The target was the bacterial UPF0301 protein CBB66_04070.

Target sequence: MKKLSNNFLIPMPHVNDPIFKQSLIYVCSHDNDGAMGLIINKPISDSKLKEEADSILKETHLHQISPKPNVYFGGPVDLNMGIILHPLDYISKKTIKISKHIGVTSDSKILKDIVTGNGPSMFRLSIGYAGWSNGQLEDEFENGDWLIAPSNPEIIFNMPDEKKWNYINNKLGIDINQFSGHGGFA

Starting nanobody, numbered sequentially along the chain: EVQLVESGGGVVQPGGSLRLSCAASGFTFSTYGMYWYRQAAGIERELIASINSGDISFYVDSVKGRFTISRDNSENTMYLQMNSLRAEDTGLYYCAAHNEEDFPKMYFYWGQGTLVTVSS

Here is the predicted structure of the unmutated complex.
């Protein structure tokens, strides 16, 4: 099966998982041990997660940046982990390269560099991430759970989160509520 | 070897309560995130609650306020207290575990499940 890093996953209407329903997911890694992704269109609504997000901003001094950066819900795995999605105009030793344009970094150096004006040109800070164990994403794809769309840095970094879902569905020419639940490339 | 064993499932009337347990062995429990999944008939498995190694909990909206996840690191056991049960809560409840130190690797261990039936 083709590895899905650097693609969007769009859940089909029959997917009843409340976390993934109407979620736009960016796949950050996909290998033989599993896959990891970030939800890129959902706000943090849980009060304990908001406290964790505020703690991350304060501990890292990101609350001092103007405007104060948003913190997003990336998924339910490892909810005290801050994850920065960013263009590759910045690279550190800890940066995982997703494509020739985009990387993900989870260390203190990128946060210090952002605060001091030496960070990437833009970024998304998330807490938690979505995870699929070995073979799980492949099985879900064969079951017709997901549509796949090519990613675009403009959609990731510049499009307002509340517009991302409708934009992707319209670009694919699909009314998700009418689709019968077979997976594939758009 | 890693083992996750769920218990506490059963038949209960709507509005009733059950407490599920997941006994874990074969790994350092305190470094793992722990997860409850539910699978109703004909539906794929869905996450309903999680608790990370730092005791930060997450709930999906359909169970928030009714279910409480907890962990006891001294007993290597995770719990799910389920209150105000509804027919829609019927399903097979799975325990899962993930080593949070393995980022970005996504390997989960799974239990075999315990059945919860909510019927009048």
């Amino acid at each position: 099966m083709k590895k899905l890093s650097n693609n969007f996953l769009i859940p089909m209407p029959h997917v009843n998982d409340p976390i993934f329903k109407q979620s736009l997911i960016y796949v950050c890694s996909h290998d033989n041990d599993g896959a990891m992704g970030l939800i890129i269109n959902k706000p943090i609504s849980d009060s304990k997660l908001k406290e964790e997000a505020d703690s991350i901003l304060k501990e890292t001094h990101l609350h001092q940046i103007s405007p104060k950066p948003n913190v997003y819900f990336g998924g339910p795995v490892d909810l005290n982990m801050g994850i920065i999605l960013h263009p590759l105009d910045y690279i550190s030793k800890k940066t995982i390269k997703i494509s020739k344009h985009i990387g993900v970094t989870s260390d203190s150096k990128i946060l210090k560099d952002i605060v001091t004006g030496n960070g990437p040109s833009m970024f998304r800070l998330s807490i938690g991430y979505a995870g699929w164990s070995n073979g799980q994403l492949e099985d879900e794809f064969e079951n017709g759970d997901w549509l796949i769309a090519p990613s675009n840095p403009e959609i990731i970094f510049n499009m307002p989160d509340e517009k991302k879902w409708n934009y992707i569905n319209n670009k694919l020419g699909i009314d998700i509520n009418q689709f019968s639940g077979h997976g594939g490339f758009a | 070897e890693v083992q996750l064993v769920e218990s506490g499932g059963g038949v209960v009337q709507p509005g009733g309560s059950l407490r599920l347990s997941c006994a874990a062995s074969g790994f350092t429990f305190s470094t793992y995130g722990m997860y409850w999944y539910r699978q109703a008939a004909g539906i794929e498995r869905e996450l309903i609650a999680s608790i990370n190694s730092g005791d930060i909990s997450f709930y999906v909206d359909s169970v928030k306020g009714r279910f409480t996840i907890s962990r006891d690191n001294s007993e290597n056991t995770m719990y799910l207290q389920m209150n105000s049960l509804r027919a829609e809560d019927t399903g097979l409840y799975y325990c899962a575990a993930h080593n949070e130190e393995d980022f970005p690797k996504m390997y989960f261990y799974w239990g075999q499940g315990t059945l919860v039936t909510v019927s009048s």

All structures and outcomes described here were predicted by a model, and none was measured in an experiment.

## Variant 1: F108Y

The first swap added a hydroxyl to F108 in the binder's CDR3, whose ring grazed target V77 and S133. Predicted binding was reduced, and the starting design was kept. The model could not place this variant reliably, so its contacts were unknown. One possible reason is that the hydroxyl had to shed water without finding a hydrogen-bond partner.

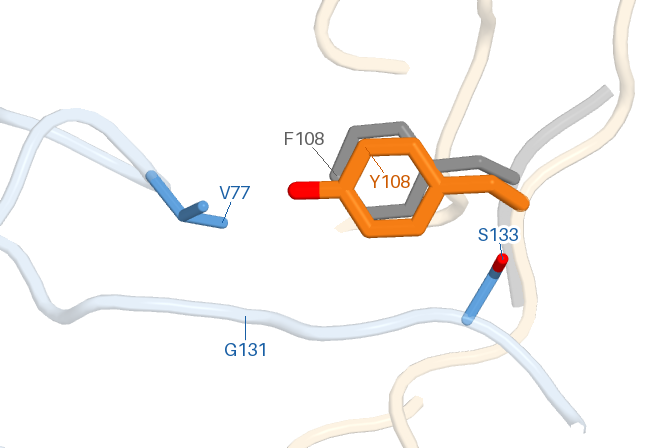
F108Y, with the old side chain in gray, the new one in orange, and target V77, G131 and S133 in blue. Throughout, dashed lines are the polar contacts of just the one model drawn; the text counts only contacts that most of the models share.

## Variant 2: F103Q

Binder F103, also in CDR3, lay against target M36, M81 and Y129. Replacing it with glutamine weakened the modelled interaction, so F103 stayed. No dependable complex emerged, but two methionines and a tyrosine make a largely nonpolar surface, which probably suited an aromatic ring better than a polar amide.

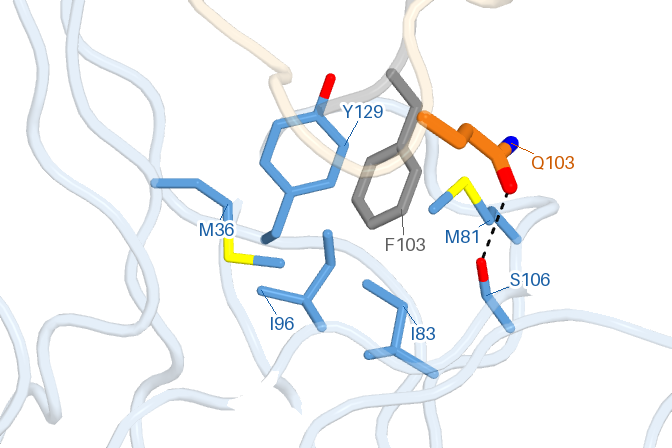
F103Q with target M36, M81, I96 and Y129.

## Variant 3: Y107I

CDR3 residue Y107, which had no consistent contact with the target, was changed to the smaller, branched isoleucine. The calculation favored this swap, and the variant became the best design so far.

I107 made no consistent contact either, but its neighbors gained some: binder K105 now rested against target D33, and binder M106 reached target W132. Removing the ring may have let the loop settle more closely, an example of how a residue can matter by positioning others.

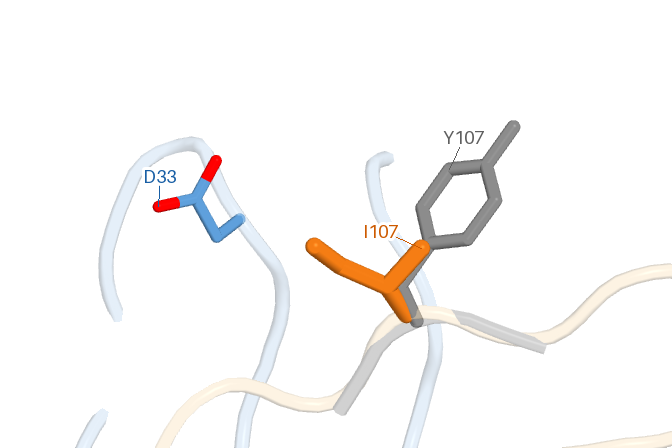
Y107I with target D33.

## Variant 4: F108S

In the design carrying I107, binder F108 sat against target S133. Cutting it down to serine was predicted to impair binding severely, and the swap was dropped. The variant's position on the target was uncertain. A small polar side chain presumably could not cover the surface that the ring had covered, or give CDR3 the same support.

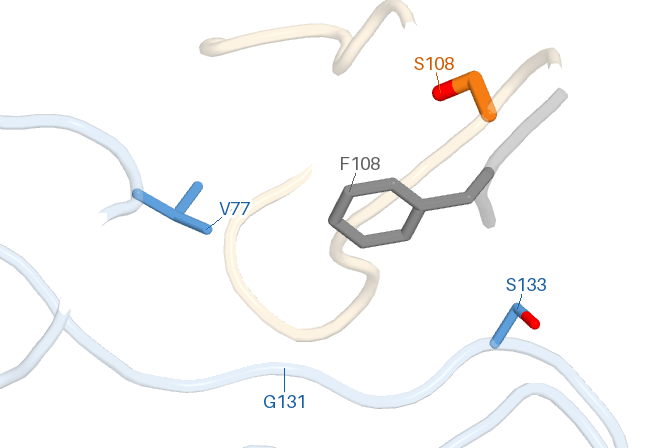
F108S with target V77, G131 and S133.

## Variant 5: M106P

Proline was substituted for CDR3 residue M106, which touched target M36, Y129, G131 and W132. By the model, this variant was less likely to bind, and methionine was retained.

P106 reached only target Y129 and G131. Binder K105 also lost its salt bridge to target D33, and binder F58 left target P76. New contacts from binder N52, H98 and F103 to target N80, D78 and I83, respectively, did not compensate. Proline's short ring probably filled the site poorly, and its constrained backbone may have reshaped the loop.

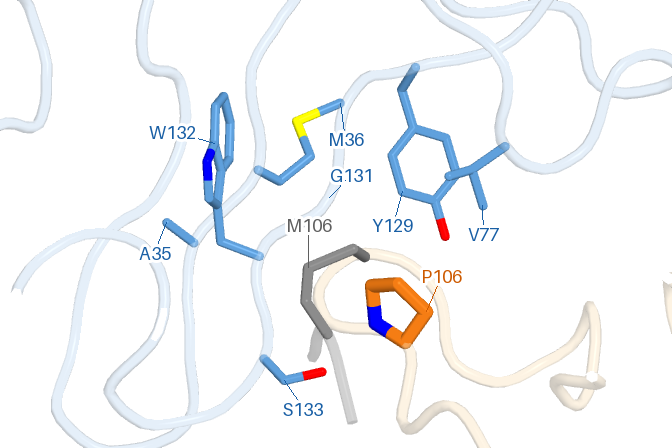
M106P with target M36, Y129, G131 and W132.

## Variant 6: Y35F

This swap removed the hydroxyl from Y35 in CDR1, a residue in only glancing contact with target P76, V77 and D78. The modelled interaction got stronger, and F35 was carried forward alongside I107.

The phenylalanine ring made firm contact with target V77, although binder M106 lost touch with target W132. Valine's side chain offers a hydroxyl nothing to bond with, so a purely nonpolar ring was plausibly the better partner.

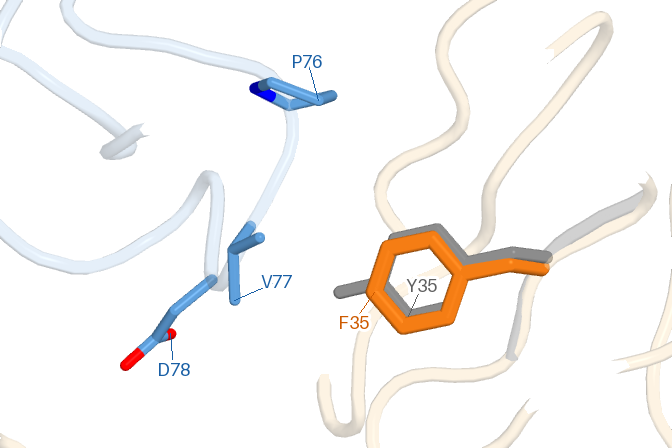
Y35F with target P76, V77 and D78.

## Variant 7: I56L

In CDR2, I56 lay along target E52, L79 and N80. It was exchanged for leucine, which has the same size but branches farther from the backbone. Predicted binding was essentially unchanged, and I56 was kept. Leucine retained target E52 and L79, lost N80 and picked up K48 and L49, apparently trading one set of contacts for another of similar worth.

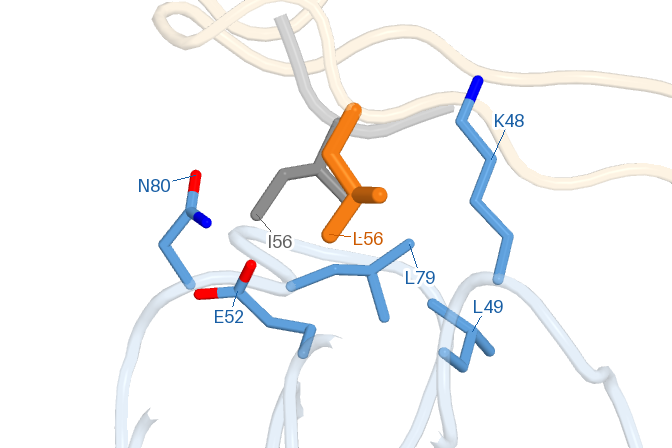
I56L with target K48, L49, E52, L79 and N80.

## Variant 8: I107F

Binder I107, which just brushed target D33 in the best design so far, was replaced by phenylalanine. The swap was disfavored by the calculation and was not kept.

F107 brushed D33 in much the same way, so direct contacts did not explain the difference. Since both tyrosine and phenylalanine fared worse than isoleucine, the loop may have accommodated a compact, branched side chain more easily than a ring.

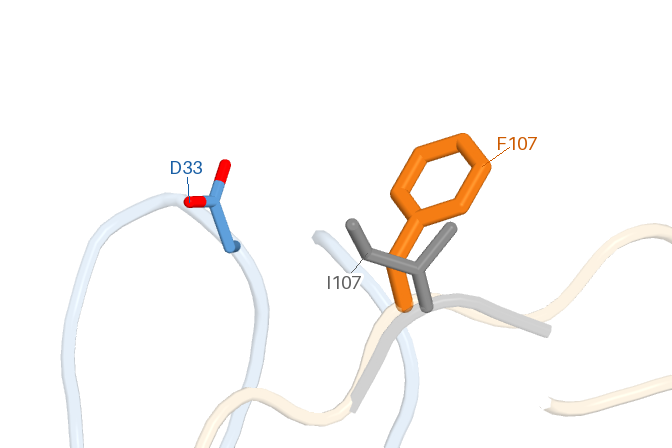
I107F with target D33.

## Variant 9: S50F

The hydroxyl of S50 in CDR2 formed a hydrogen bond to the backbone of target P76. With phenylalanine in its place, predicted binding was greatly reduced, and serine stayed. The model found no reliable arrangement for the pair. A phenyl group cannot make that hydrogen bond, and its bulk probably crowded a spot where the target backbone came close.

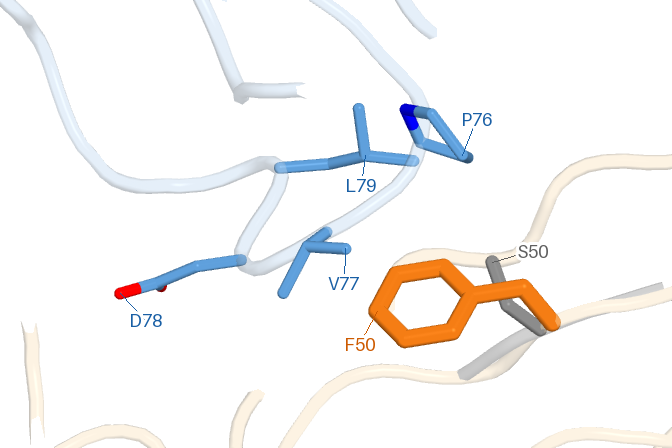
S50F with target P76, V77, D78 and L79.

## Variant 10: F108R

Binder F108, at this stage in contact with target G131 and S133, was changed to the long, positively charged arginine. The modelled interaction became much weaker, and the swap was discarded.

The complex was too uncertain for new contacts to be assigned. Tyrosine, serine and arginine had all added polarity here, and tyrosine, which preserved the ring, had cost the least. That pattern suggested a need for a nonpolar aromatic side chain.

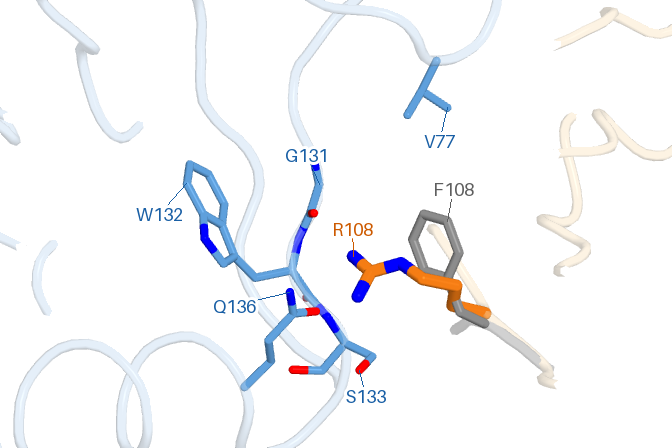
F108R laid onto the earlier design's pose, with target V77, G131, W132, S133 and Q136.

## Variant 11: F35K

Lysine was placed at CDR1 position 35, where phenylalanine leaned on target V77. The model judged this variant far less likely to bind, so F35 remained. There was no trustworthy structure to inspect, but the swap probably both removed a hydrophobic contact and put a charge where water could not easily reach it.

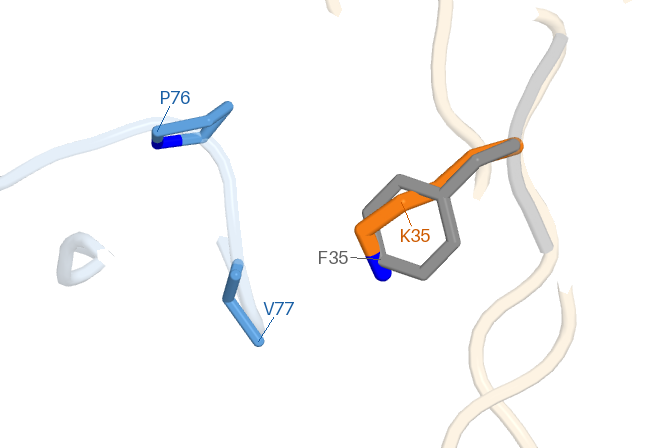
F35K with target P76 and V77.

## Variant 12: I56V

Binder I56, touching target E52, L79 and N80, was shortened by one carbon to valine. The calculation showed no clear preference, and the best design so far kept isoleucine. V56 lost target N80 but still met E52 and L79. All three aliphatic residues tried here shared those contacts, which may be why they performed alike.

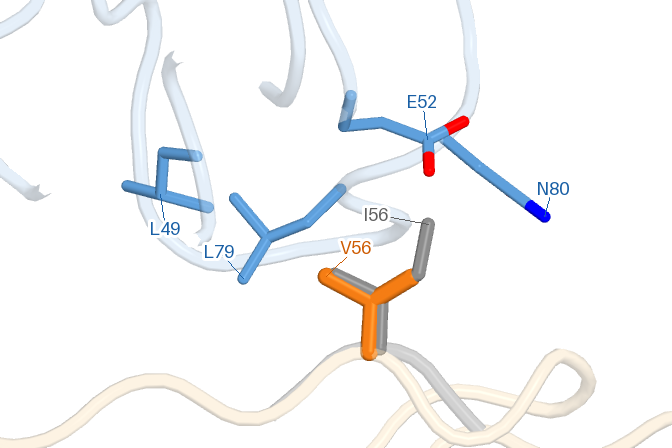
I56V with target L49, E52, L79 and N80.

## Variant 13: N52S

N52 in the binder's CDR2 was hydrogen-bonded to target N80. Swapping it for the smaller serine was predicted to improve binding, and S52 joined F35 and I107 in the best design so far.

Serine kept a hydrogen bond to target N80 and also fitted against target L79. In addition, the backbone of binder G54 formed its own hydrogen bond to N80. The shorter side chain seemed to let CDR2 approach this target loop more closely without giving up the polar contact.

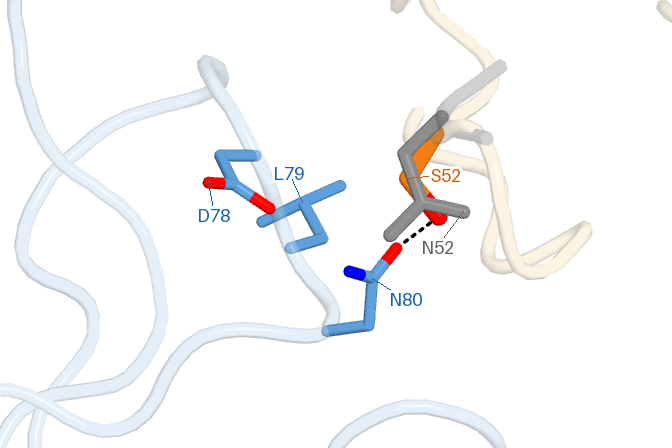
N52S with target D78, L79 and N80.

## Variant 14: S52F

Binder S52, with its contact to target L79 and hydrogen bond to target N80, was next changed to phenylalanine. The calculation strongly disfavored the swap, and serine was retained. No binding geometry could be assigned with confidence. A large ring with no hydrogen-bonding group would likely have held the two loops apart.

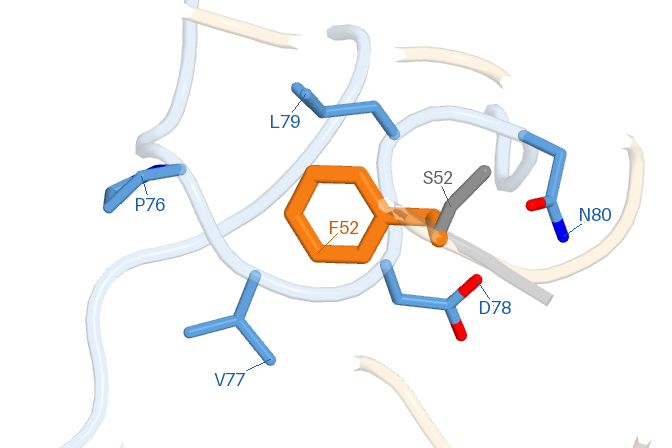
S52F laid onto the earlier design's pose, with target P76, V77, D78, L79 and N80.

## Variant 15: F58Y

A hydroxyl was added to CDR2 residue F58, which nestled among target I19, F73 and P76. Predicted binding stayed about level, and the swap was not carried forward.

Y58 kept target I19 and F73 but lost P76, while binder M106 gained a backbone-to-backbone hydrogen bond with target D33. These changes may have offset each other, with the preserved ring still doing most of its work.

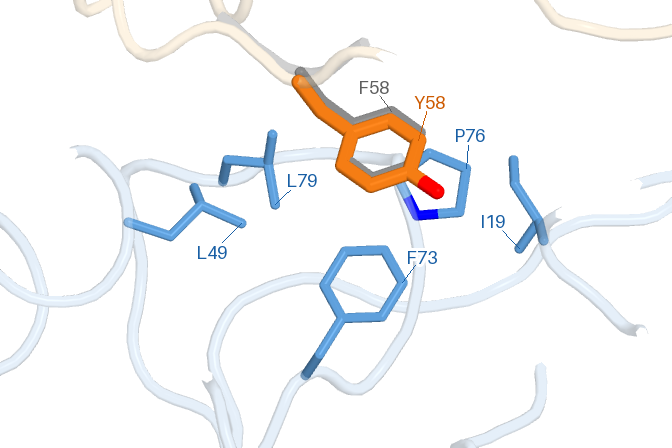
F58Y with target I19, L49, F73, P76 and L79.

## Variant 16: S52D

Aspartate was substituted for binder S52, which touched target L79 and bonded to target N80. Predicted binding fell sharply, so S52 stayed.

D52 contacted target N80 and formed hydrogen bonds to the backbone of L79 and N80. However, its negative charge lay close to that of target D78, and the bond from binder G54 to N80 disappeared. That bond had also been absent with the similarly sized but neutral asparagine. Charge repulsion probably added to the cost of a larger side chain and outweighed the new hydrogen bonds.

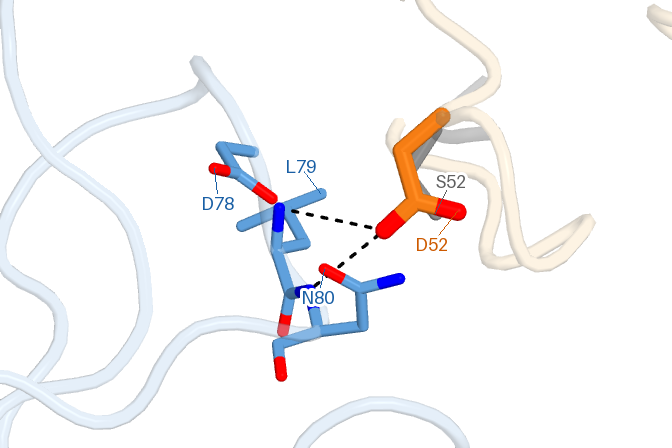
S52D with target D78, L79 and N80.

## Variant 17: M106H

In the best design so far, binder M106 touched target M36, Y129, G131 and, once again, W132. Changing it to histidine made the modelled interaction weaker, and the swap was set aside.

H106 kept target G131 and W132 and gained V77, but lost M36 and Y129. Binder E44 also no longer sat near the like charge of target D145, which did not rescue the variant. Proline had lost target M36 too, suggesting that methionine's flexible, nonpolar length was useful for spanning this site.

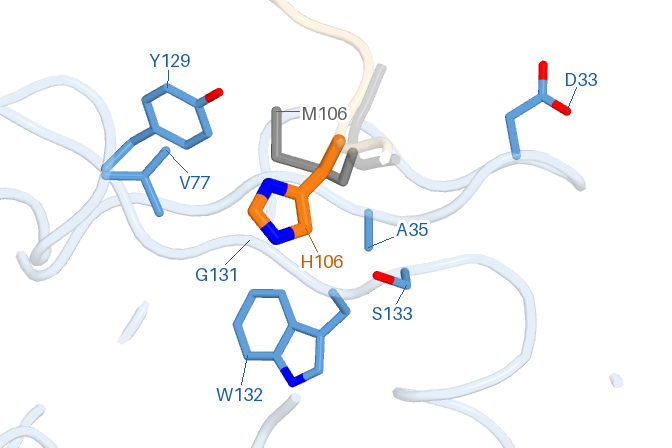
M106H with target V77, Y129, G131 and W132.

## The final design

The best design overall carried Y35F, N52S and Y107I, and its predicted binding was much improved over the start.

Final sequence: EVQLVESGGGVVQPGGSLRLSCAASGFTFSTYGMFWYRQAAGIERELIASISSGDISFYVDSVKGRFTISRDNSENTMYLQMNSLRAEDTGLYYCAAHNEEDFPKMIFYWGQGTLVTVSS

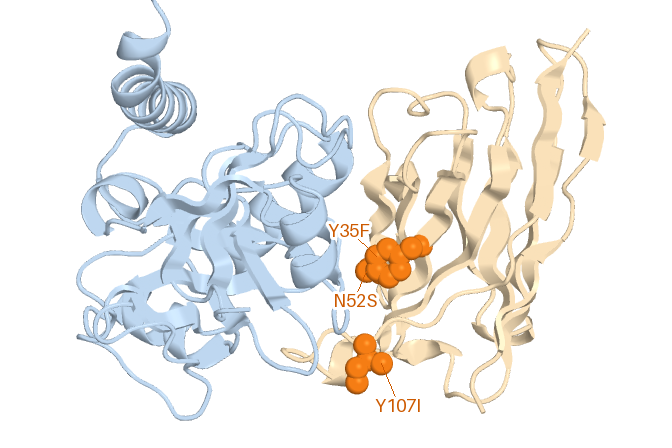
The whole final complex, with the target in pale blue, the binder in pale orange, and the side chains changed by Y35F, N52S and Y107I as orange spheres.

## What the target wants from a binder

Along the target loop from P76 to N80, the predictions favored a nonpolar ring at binder position 35, against target V77, and small, neutral hydrogen-bonding residues in CDR2. Binder S50 bonded to the backbone of target P76, while S52 and the G54 backbone bonded to target N80.

In CDR3, the predictions favored hydrophobic side chains of particular shapes: F103 against target M36, M81, I96 and Y129; M106 across target M36, Y129, G131 and W132; and F108 beside target S133. Isoleucine was preferred to a ring at binder position 107, apparently for indirect reasons.

Binder position 56 accepted isoleucine, leucine or valine, and position 58 accepted phenylalanine or tyrosine. Framework L47 and V60 covered the target patch of P18, I19 and P76, and binder K64 and K105 formed salt bridges with target D46 and D33, respectively, although no swap tested these four residues.

By the model, the changes to avoid in the binder were bulky rings at 50 or 52, a negative charge at 52 near target D78, a positive charge at 35, more polar side chains at 103 or 108, and proline or histidine at 106.